# Side-chain substitutions in a minibinder against a DUF1819 protein

An arginine on one of the target's helices is the most distinctive residue of this binding site, offering both a positive charge and a long aliphatic stem beside an aromatic and methionine-rich surface. The target is a putative inner membrane protein (DUF1819) from Eubacteriales, and the sequence used may represent a single domain. The binder is a helical minibinder of 83 residues. All structures and outcomes described here are computed, and none is measured experimentally.

Target sequence: MEYSAGMVKCSFWFPEFRKVIQHLNAGKKLTEIKEKNKNENIFAAPTQARASQIFNAVARRAKSLDQSFYLLFEQSDVTMQKIITLIAIMATDRLFFDFIYEVYREKLILGSDELTDRDLRIFFKDKQLQSKKVAKWRDYTLKRLGTCYKTLLMEAGITDRSTGNRKLLKPILDKSLEDCLRANGMEIMIHALTGVR

Starting binder sequence: MTPSQRLLDAIAYDKVVVRIALRNSGEPFDPLERLQDDLRAFQAGDPSDEAVLALAERFKRDFGFASERMEYRVDELERAARR

Structure prediction before any mutation:
Amino acid sequence: MEYSAGMVKCSFWFPEFRKVIQHLNAGKKLTEIKEKNKNENIFAAPTQARASQIFNAVARRAKSLDQSFYLLFEQSDVTMQKIITLIAIMATDRLFFDFIYEVYREKLILGSDELTDRDLRIFFKDKQLQSKKVAKWRDYTLKRLGTCYKTLLMEAGITDRSTGNRKLLKPILDKSLEDCLRANGMEIMIHALTGVR
Amino acid sequence: MTPSQRLLDAIAYDKVVVRIALRNSGEPFDPLERLQDDLRAFQAGDPSDEAVLALAERFKRDFGFASERMEYRVDELERAARR
Repeated sequence: MEYSAGMVKCSFWFPEFRKVIQHLNAGKKLTEIKEKNKNENIFAAPTQARASQIFNAVARRAKSLDQSFYLLFEQSDVTMQKIITLIAIMATDRLFFDFIYEVYREKLILGSDELTDRDLRIFFKDKQLQSKKVAKWRDYTLKRLGTCYKTLLMEAGITDRSTGNRKLLKPILDKSLEDCLRANGMEIMIHALTGVR
Repeated sequence: MTPSQRLLDAIAYDKVVVRIALRNSGEPFDPLERLQDDLRAFQAGDPSDEAVLALAERFKRDFGFASERMEYRVDELERAARR
């Protein structure tokens, strides 16, 4: 999985993710849900192209999780459903995962309680030094990615909505979610979100 | 974190990526489960830099996968180990 700037075209899409999970738990396959979306516009998107874009992204996120997460998702409250959604995003976008692991997690470990725009600038500068691909991206792209990343954290409920420095809201993971992550070899997601090792 | 720990974390994420690919293709997990056991042991212990480098090389060989980040962390650890 290479680094991608594709998140600039994506959103958290929580209601859409919930709907796809509901269909999967009802026994439908992703191919059937894709056809249903094509015929019925199940996300109420403004165009067929947007409906397809949303489905492709949300389906990719659902496929990043083992089937055992789908039942767990339905049994979880909204707070944990949003955390599961965030984990699926982290499993499908390496650069976003690295942002959580190298910035968000480090702030939790160090006891810092704010995420700043400087943190994002330093992160992207470091990635430009580490990756020839990222080094070619323009400042405009990096600024948009930073805005997207902050929005994803806020929508997942792991930061507040402040317009300047944002307060970190450390998630407390349900034991059932931690157990499911460990059973699926995804412990690194626990480390990323809680700062433990 | 040490360069060894950063490389172990890179392997841990790339293992998640390989696991997703194997599940989606219907392939067995047995070789990956053995690597997961070793990874957990390395993270709980204090492995030598040589051992962590060998684990990365084994991962690349066994799964044909070498992410840009894993390659960067291997190079970082190799430079640190020469000191």

In the starting model, binder helix 1 runs across the site, with its Y13 and D14 meeting that arginine, target R94. Helix 2 reaches target R182 and E187, while helix 4 faces a charged patch that includes target D98, E102 and K127. Each variant is compared with the parent, meaning the best design up to that point.

## 1. N24Q

The N24Q variant is predicted to leave the binder about as able to bind the target as before. Binder N24, on helix 1, rests against target K63. Glutamine carries the same amide one methylene further out and forms a hydrogen bond to the K63 backbone. Exchanging one modest contact for another appears to bring little net benefit, and the parent is retained.

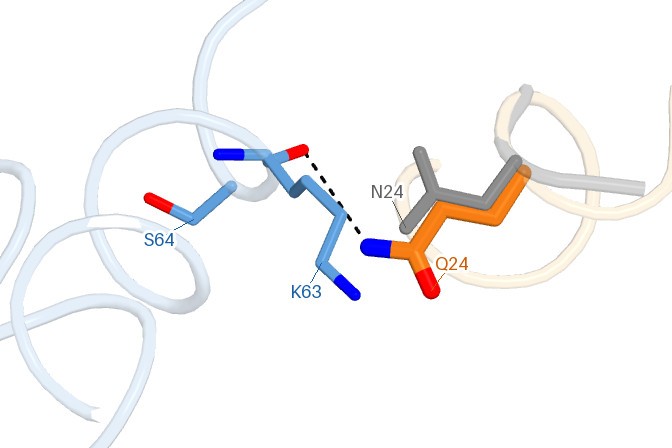
N24Q near target K63 and S64, with the old side chain in gray, the new one in orange and target residues in blue. Each close-up shows one of several predicted models, with close polar atoms joined by dashes; some don't hold up in repeat predictions, and the text doesn't count them.

## 2. Q43M

The calculations indicate that Q43M is roughly neutral toward complex formation. Binder Q43, on helix 2, has no persistent contact with the target, and methionine only grazes target H191 and R197. Binder D9 gains a salt bridge to target R197, without evident benefit. Position 43 probably lies too far toward the rim for added hydrophobicity to matter, and the substitution is not kept.

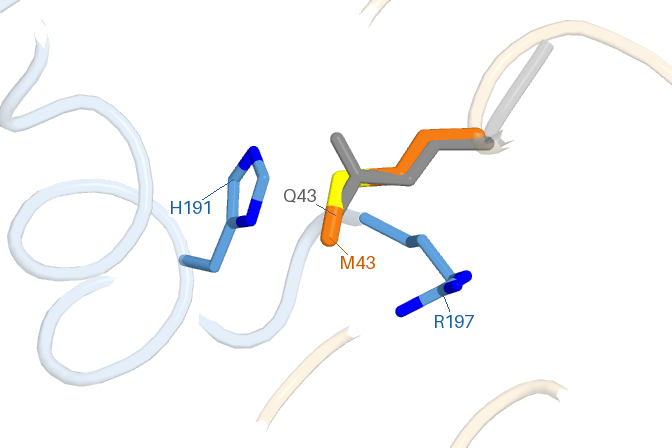
Q43M shown with target H191 and R197.

## 3. M1I/Q5A/A10S

The modeling suggests that M1I/Q5A/A10S greatly loosens binding relative to the parent. All three binder residues originally make only glancing contacts: the N-terminal M1 with target Y101 and R105, and Q5 and A10 on helix 1 with target R197 and R94, respectively. The variant cannot be placed reliably on the target. Such faint contacts do not explain so large an effect, and no single substitution can be blamed. The parent stands.

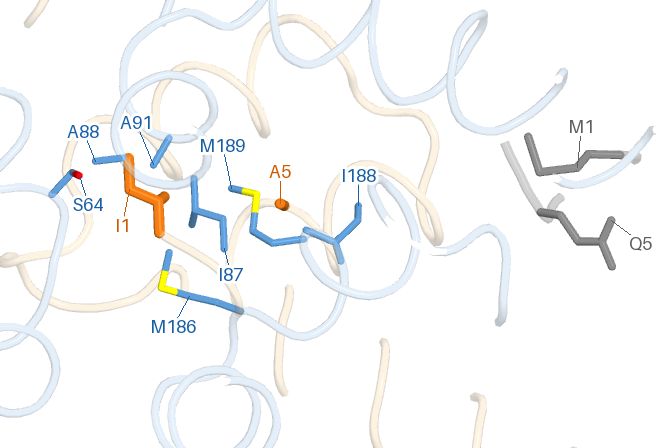
M1I and Q5A, with the variant laid onto the earlier design's pose, shown with target residues including A91, M186, I188 and M189.

## 4. V16R/R40K/R69L

Compared with the parent, V16R/R40K/R69L is expected to bind far worse. In the parent, binder V16 lies against target M186, and binder R40 pairs with target E187 while hydrogen bonding to the R182 backbone. Binder R69 forms salt bridges with target D98 and E102, despite the nearby positive charges of R94 and K127.

The variant has no trustworthy modeled position, so any explanation rests on the parent. Arginine at 16 brings charge to a nonpolar contact, lysine at 40 has fewer hydrogen-bonding options than arginine, and leucine at 69 cannot form salt bridges. Any of these could contribute, and all are discarded.

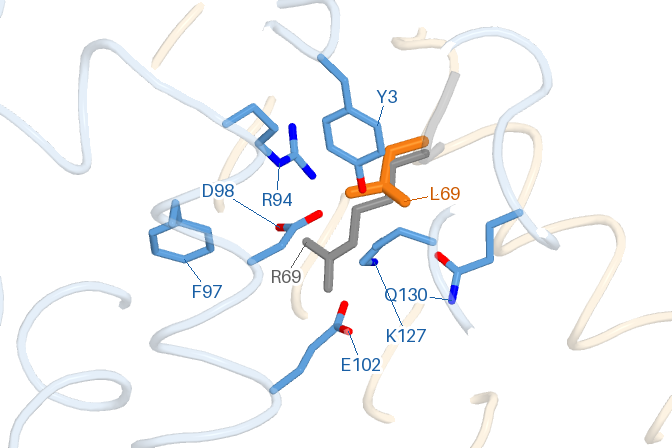
R69L shown with target residues including R94, D98, E102 and K127.

## 5. K15Y/V16I/S67L

For K15Y/V16I/S67L, the probable result is a severe impairment of binding. Binder K15 on helix 1 donates a hydrogen bond to the backbone of target G185, whereas tyrosine merely leans on that glycine. Isoleucine at 16 preserves the contact with target M186. Leucine at 67, in a binder loop, settles against target M1, which serine only brushed.

Elsewhere, binder R23 gains a salt bridge to target D66 but loses its bond to the S64 backbone, and binder N24 leaves target K63. These mixed changes do not identify a cause, and the parent is unchanged.

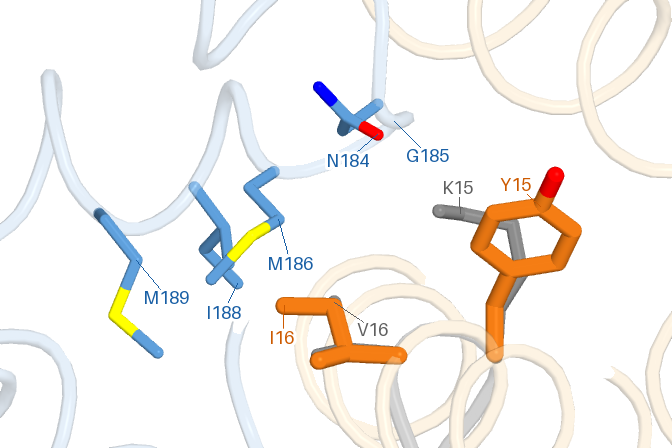
V16I and K15Y shown with target N184, G185, M186, I188 and M189.

## 6. Q5F

According to the prediction, Q5F makes the binder better at holding the target. Binder Q5, early in helix 1, only skims target R197, and phenylalanine makes no lasting target contact. Further away, binder R69 is no longer close to the like-charged target R94, and binder E68 stops resting on target S131. Relief of repulsion may help, but the contacts at position 5 do not account for the gain. The Q5F design becomes the parent.

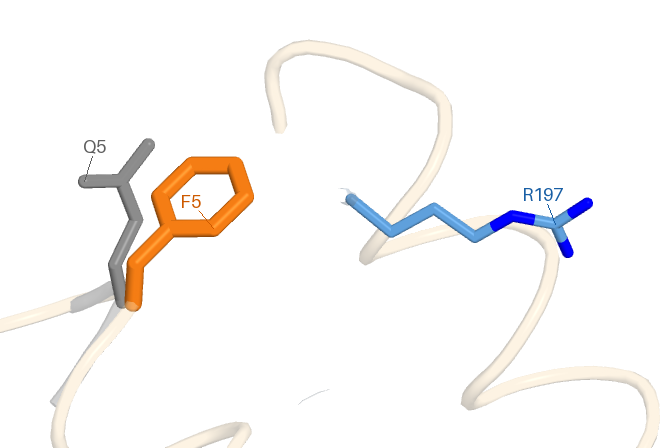
Q5F shown with target R197.

## 7. A10Y

The A10Y variant is thought to leave the binder's affinity essentially unchanged. Binder A10 scarcely reaches target R94, whereas tyrosine extends from helix 1 to hydrogen bond with target E102, K127 and Q130. Binder Y13 also gains contact with target M189. However, the hydrogen bonds from binder S67 to target R94 and from binder R69 to target Y3 disappear. Gains and losses plausibly cancel, especially as new polar contacts must displace water. The parent keeps its alanine.

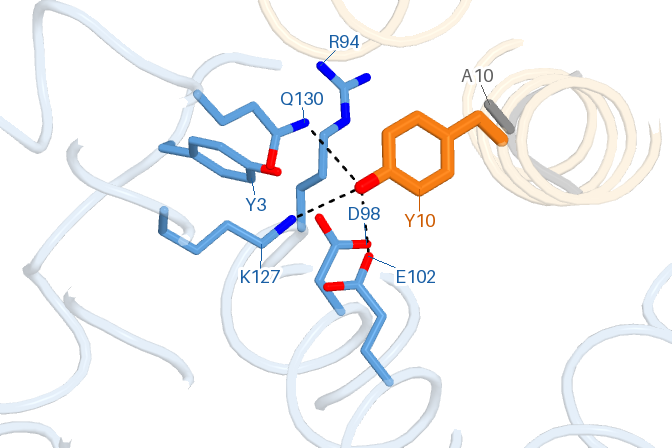
A10Y shown with target residues including R94, E102, K127 and Q130.

## 8. Y13W

The calculations indicate that Y13W strongly disfavors complex formation. Binder Y13, in the middle of helix 1, sets its ring against target R94 and F97 and hydrogen bonds to the backbone of target M90. With tryptophan, no dependable arrangement of the complex emerges. The indole is bulkier and carries its donor in a different place, so it probably cannot reproduce this fit. Tyrosine is retained.

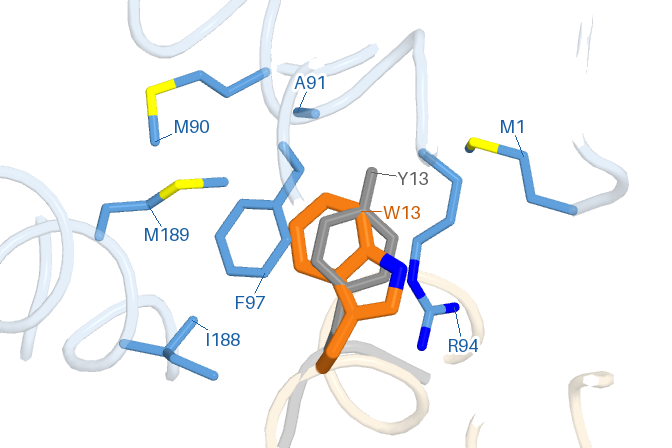
Y13W shown with target residues including M90, A91, R94 and F97.

## 9. R19Y

The modeled complex suggests that R19Y weakens binding substantially. Binder R19, on helix 1, lies along target N184 and hydrogen bonds to its backbone. Tyrosine still touches and hydrogen bonds to N184, but the backbone bond is gone, and binder R69 again approaches target R94. A flexible, positively charged donor may suit this loop-adjacent backbone better than a rigid phenol does, although the contact changes seem small for the effect. The substitution is dropped.

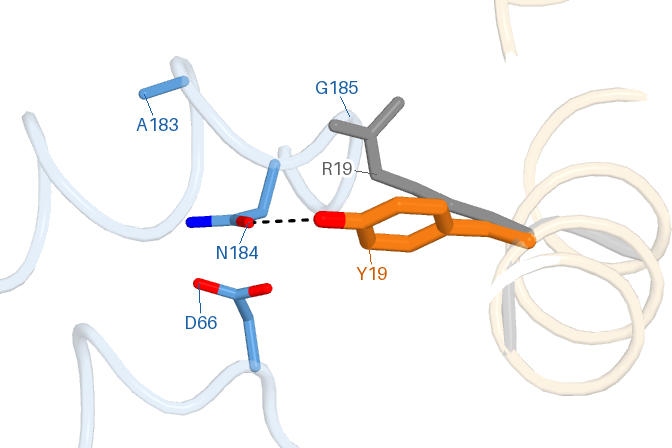
R19Y shown with target D66, A183, N184 and G185.

## 10. Q36I

Relative to the parent, Q36I is predicted to bind much more weakly. Binder Q36 on helix 2 is in only marginal contact with target R182, G185 and E187, and isoleucine maintains no target contact. Binder R40, one turn along, loses its hydrogen bond to the R182 backbone, and binder D9 parts from target I188. A new salt bridge between binder K15 and target E187 evidently does not compensate. Glutamine may help to position R40, and it stays in the parent.

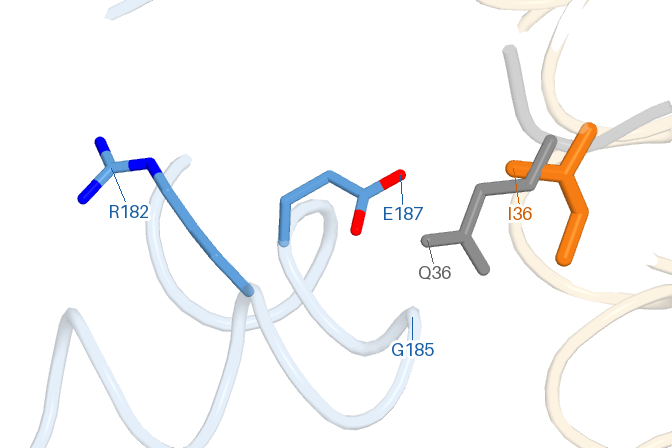
Q36I shown with target R182, G185 and E187.

## 11. D14Q

The likely effect of D14Q is a large loss of binding. Binder D14 on helix 1 forms a salt bridge with target R94. Glutamine still hydrogen bonds to the arginine but is uncharged. With no other contact change evident, the inference is that R94 needs a counter-charge here and that a neutral partner is insufficient. The parent keeps aspartate.

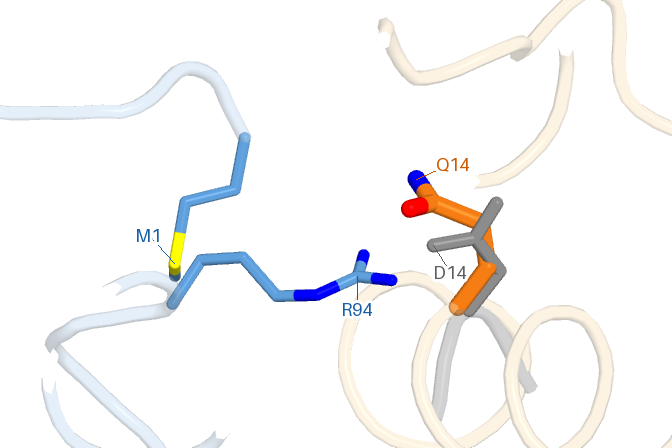
D14Q shown with target M1 and R94.

## 12. Y13Q/V17F/R19S

According to the prediction, Y13Q/V17F/R19S makes the binder far worse at holding the target. The binder shifts, and glutamine at 13 gives up target M90 and R94 to lie against F97, Y101 and I188. Phenylalanine at 17 keeps valine's contact with target M1 and spreads onto A91, R94 and F97, partly taking over the surface that tyrosine occupied. Serine at 19 no longer engages target N184.

Binder D9 and A12 also lose target I188, and binder V16 loses target M186. Helix 1 appears to be poorly seated, though the three effects cannot be separated here. None is carried forward.

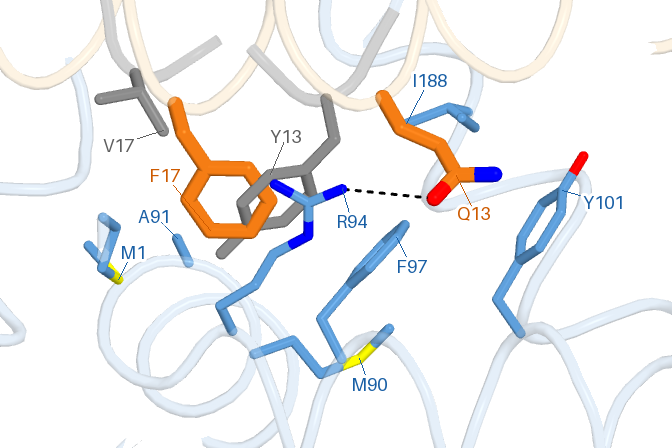
Y13Q and V17F shown with target residues including M1, M90, R94, F97 and Y101.

## 13. Y13F

The Y13F variant is expected to leave the binder much less able to bind the target. Phenylalanine keeps the ring against target R94 and F97 but lacks the hydroxyl that bonds to the M90 backbone. Binder D9 also loses target I188, and binder R69 loses its hydrogen bonds to target Y3 and Q130. Because the chemical change is so small, this is good evidence that the hydroxyl helps to fix the binder in place. The parent is retained.

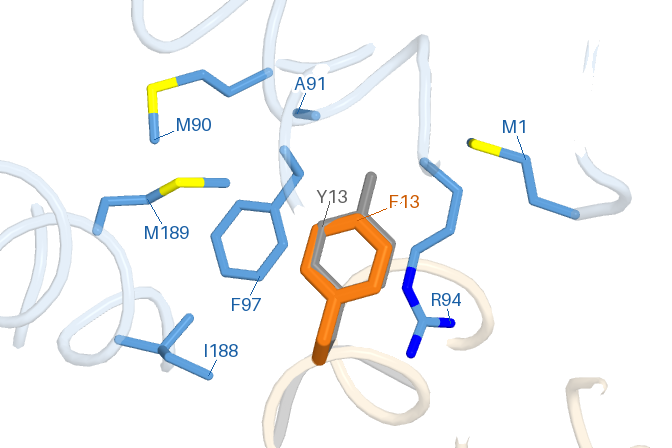
Y13F shown with target residues including M90, R94, F97 and I188.

## 14. Y13Q

The calculations indicate that Y13Q alone heavily disfavors complex formation. The binder again moves on the target. Glutamine abandons target M90 and R94, lying against F97 and Y101 and hydrogen bonding to D98 and E102. Binder D9 trades its hydrogen bond to target Y101 for a salt bridge with R105, and both D9 and A12 leave target I188.

This substitution could by itself account for the loss in variant 12. Together with the tryptophan and phenylalanine results, it implies that the site needs both a ring of the appropriate size and a precisely placed donor. Tyrosine stays.

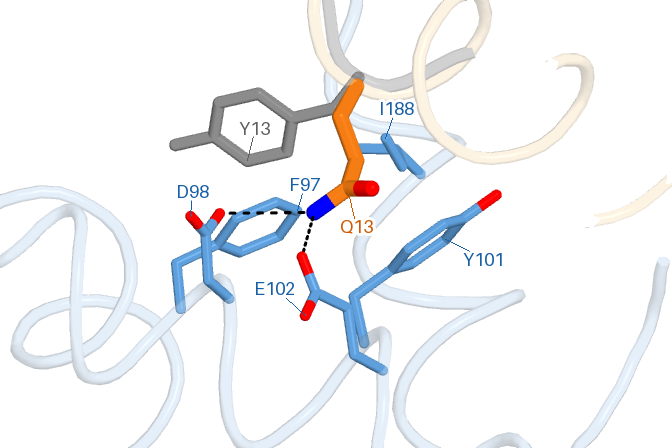
Y13Q, with the old binder laid onto the new pose, shown with target F97, D98, Y101, E102 and I188.

## 15. Q36Y

The modeled complex suggests that Q36Y loosens binding considerably. Tyrosine loses the light contacts of binder Q36 with target R182, G185 and E187 and finds no stable replacement. As with isoleucine, binder R40 loses the R182 backbone, binder K15 pairs with target E187, and binder R69 approaches target R94. The same pattern from two differently shaped side chains supports an indirect role for glutamine, which the parent keeps.

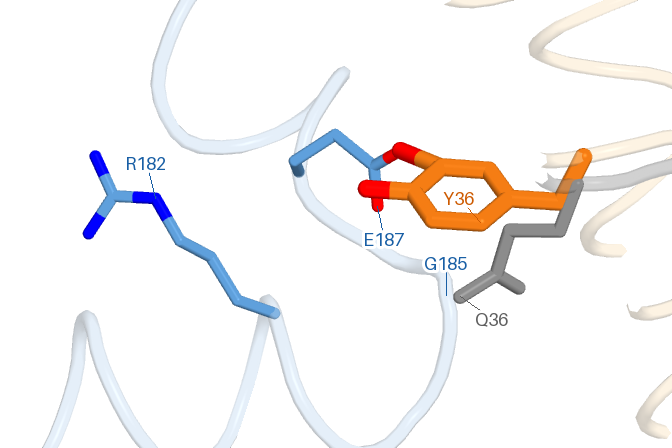
Q36Y shown with target R182, G185 and E187.

## 16. K15L/V16I/A81R

Compared with the parent, K15L/V16I/A81R is predicted to bind better. Leucine at binder position 15 gives up lysine's hydrogen bond to the target G185 backbone and has no regular target contact. Isoleucine at 16 presents a slightly larger nonpolar surface to target M186. Position 81, on helix 4, stays clear of the target as either alanine or arginine.

Closer packing at 16 is conceivable, but V16I also appears in the much poorer variant 5, and no substitution here is tested alone. The contacts leave the gain unexplained, although they show that the G185 hydrogen bond is dispensable in this combination. All three substitutions join Q5F in the new parent.

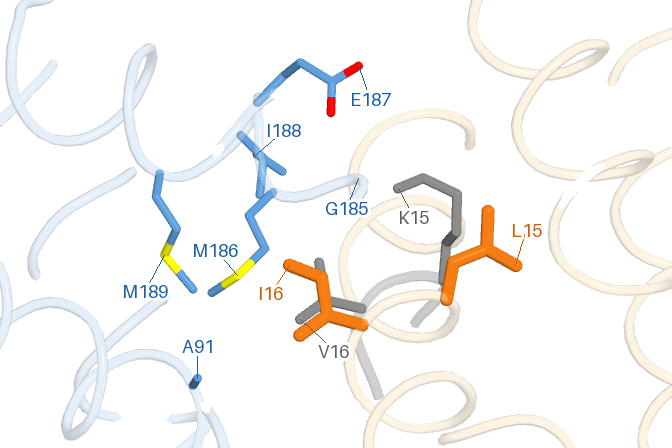
V16I and K15L shown with target residues including G185, M186, I188 and M189.

## 17. R23L

For R23L, the probable result is an impairment of binding. Binder R23, late in helix 1, hydrogen bonds to the backbones of target K63 and S64 and lies against D66. Leucine contacts target R60, K63, S64 and T92 but has no side-chain donor. The binder shifts, so that its Y13 exchanges the target M90 backbone for D98 and its D9 no longer rests on target Y101. The arginine probably tethers this end of the helix, and it is retained.

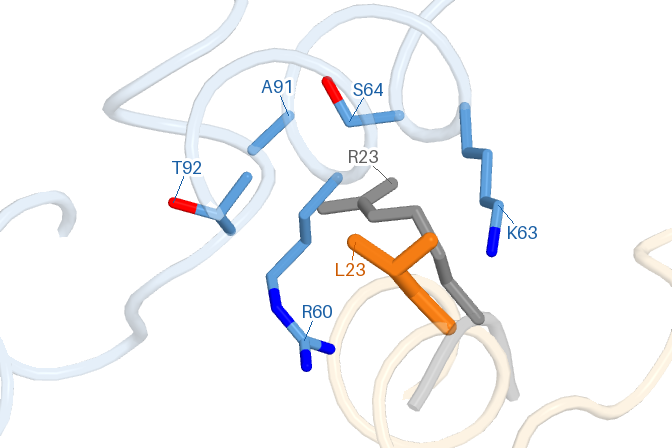
R23L, with the old binder laid onto the new pose, shown with target R60, K63, S64, A91 and T92.

## 18. D9I/Y13V/Q36Y

According to the prediction, D9I/Y13V/Q36Y makes the binder much worse at holding the target. In the parent, binder D9 hydrogen bonds to target Y101 and touches I188, binder Y13 sits among target M1, M90, A91, R94 and F97, and binder Q36 brushes target G185. The position of the variant cannot be modeled with confidence. Valine offers neither ring nor hydroxyl, and Q36Y is already unfavorable alone, so nothing separate can be concluded about D9I. The parent stands.

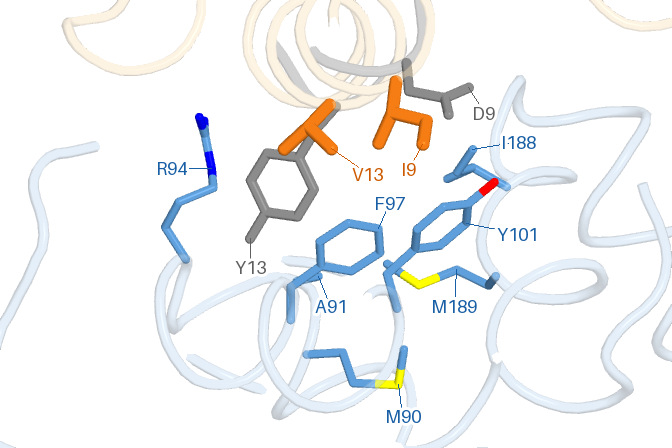
Y13V and D9I shown with target residues including M90, R94, F97, Y101 and I188.

## The final design and the preferences of the site

The best design overall is Q5F/K15L/V16I/A81R, from variant 16. It is predicted to bind better than the starting design, and its interface is modeled with confidence.

Final binder sequence: MTPSFRLLDAIAYDLIVVRIALRNSGEPFDPLERLQDDLRAFQAGDPSDEAVLALAERFKRDFGFASERMEYRVDELERARRR

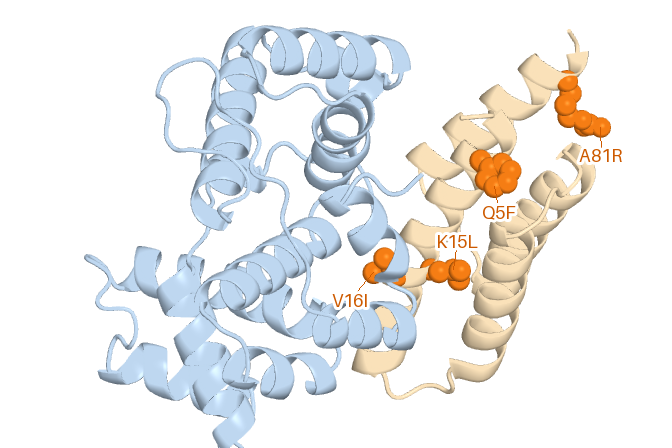
The whole final complex, with the target in pale blue, the binder in pale orange and the side chains that differ from the start as orange spheres.

The predictions favor a binder that meets target R94 in two ways, with a tyrosine at position 13 that lies against it and bonds to the M90 backbone, and with a negative charge at position 14. They also favor arginines at binder positions 19 and 23, which reach the target backbone at N184 and at K63 and S64, and glutamine at 36, which may support binder R40 against target R182 and E187.

The favored model further places nonpolar side chains at binder positions 16, 17 and 20 against target M186, M1 and S64. Binder D9 bonds to target Y101, and binder R69 and R73 pair with target D98 and E102. These roles are less certain, because none of these positions is varied alone.

The changes to avoid, on these predictions, are replacing the central tyrosine, neutralizing D14, and exchanging the polar side chains at 19, 23 or 36 for aliphatic or aromatic ones. Extra contacts from positions 10, 24 and 43 bring no computed advantage. The target appears to reward a matched charge and well-placed hydrogen bonds to its backbone more than added contacts at the edge of the site.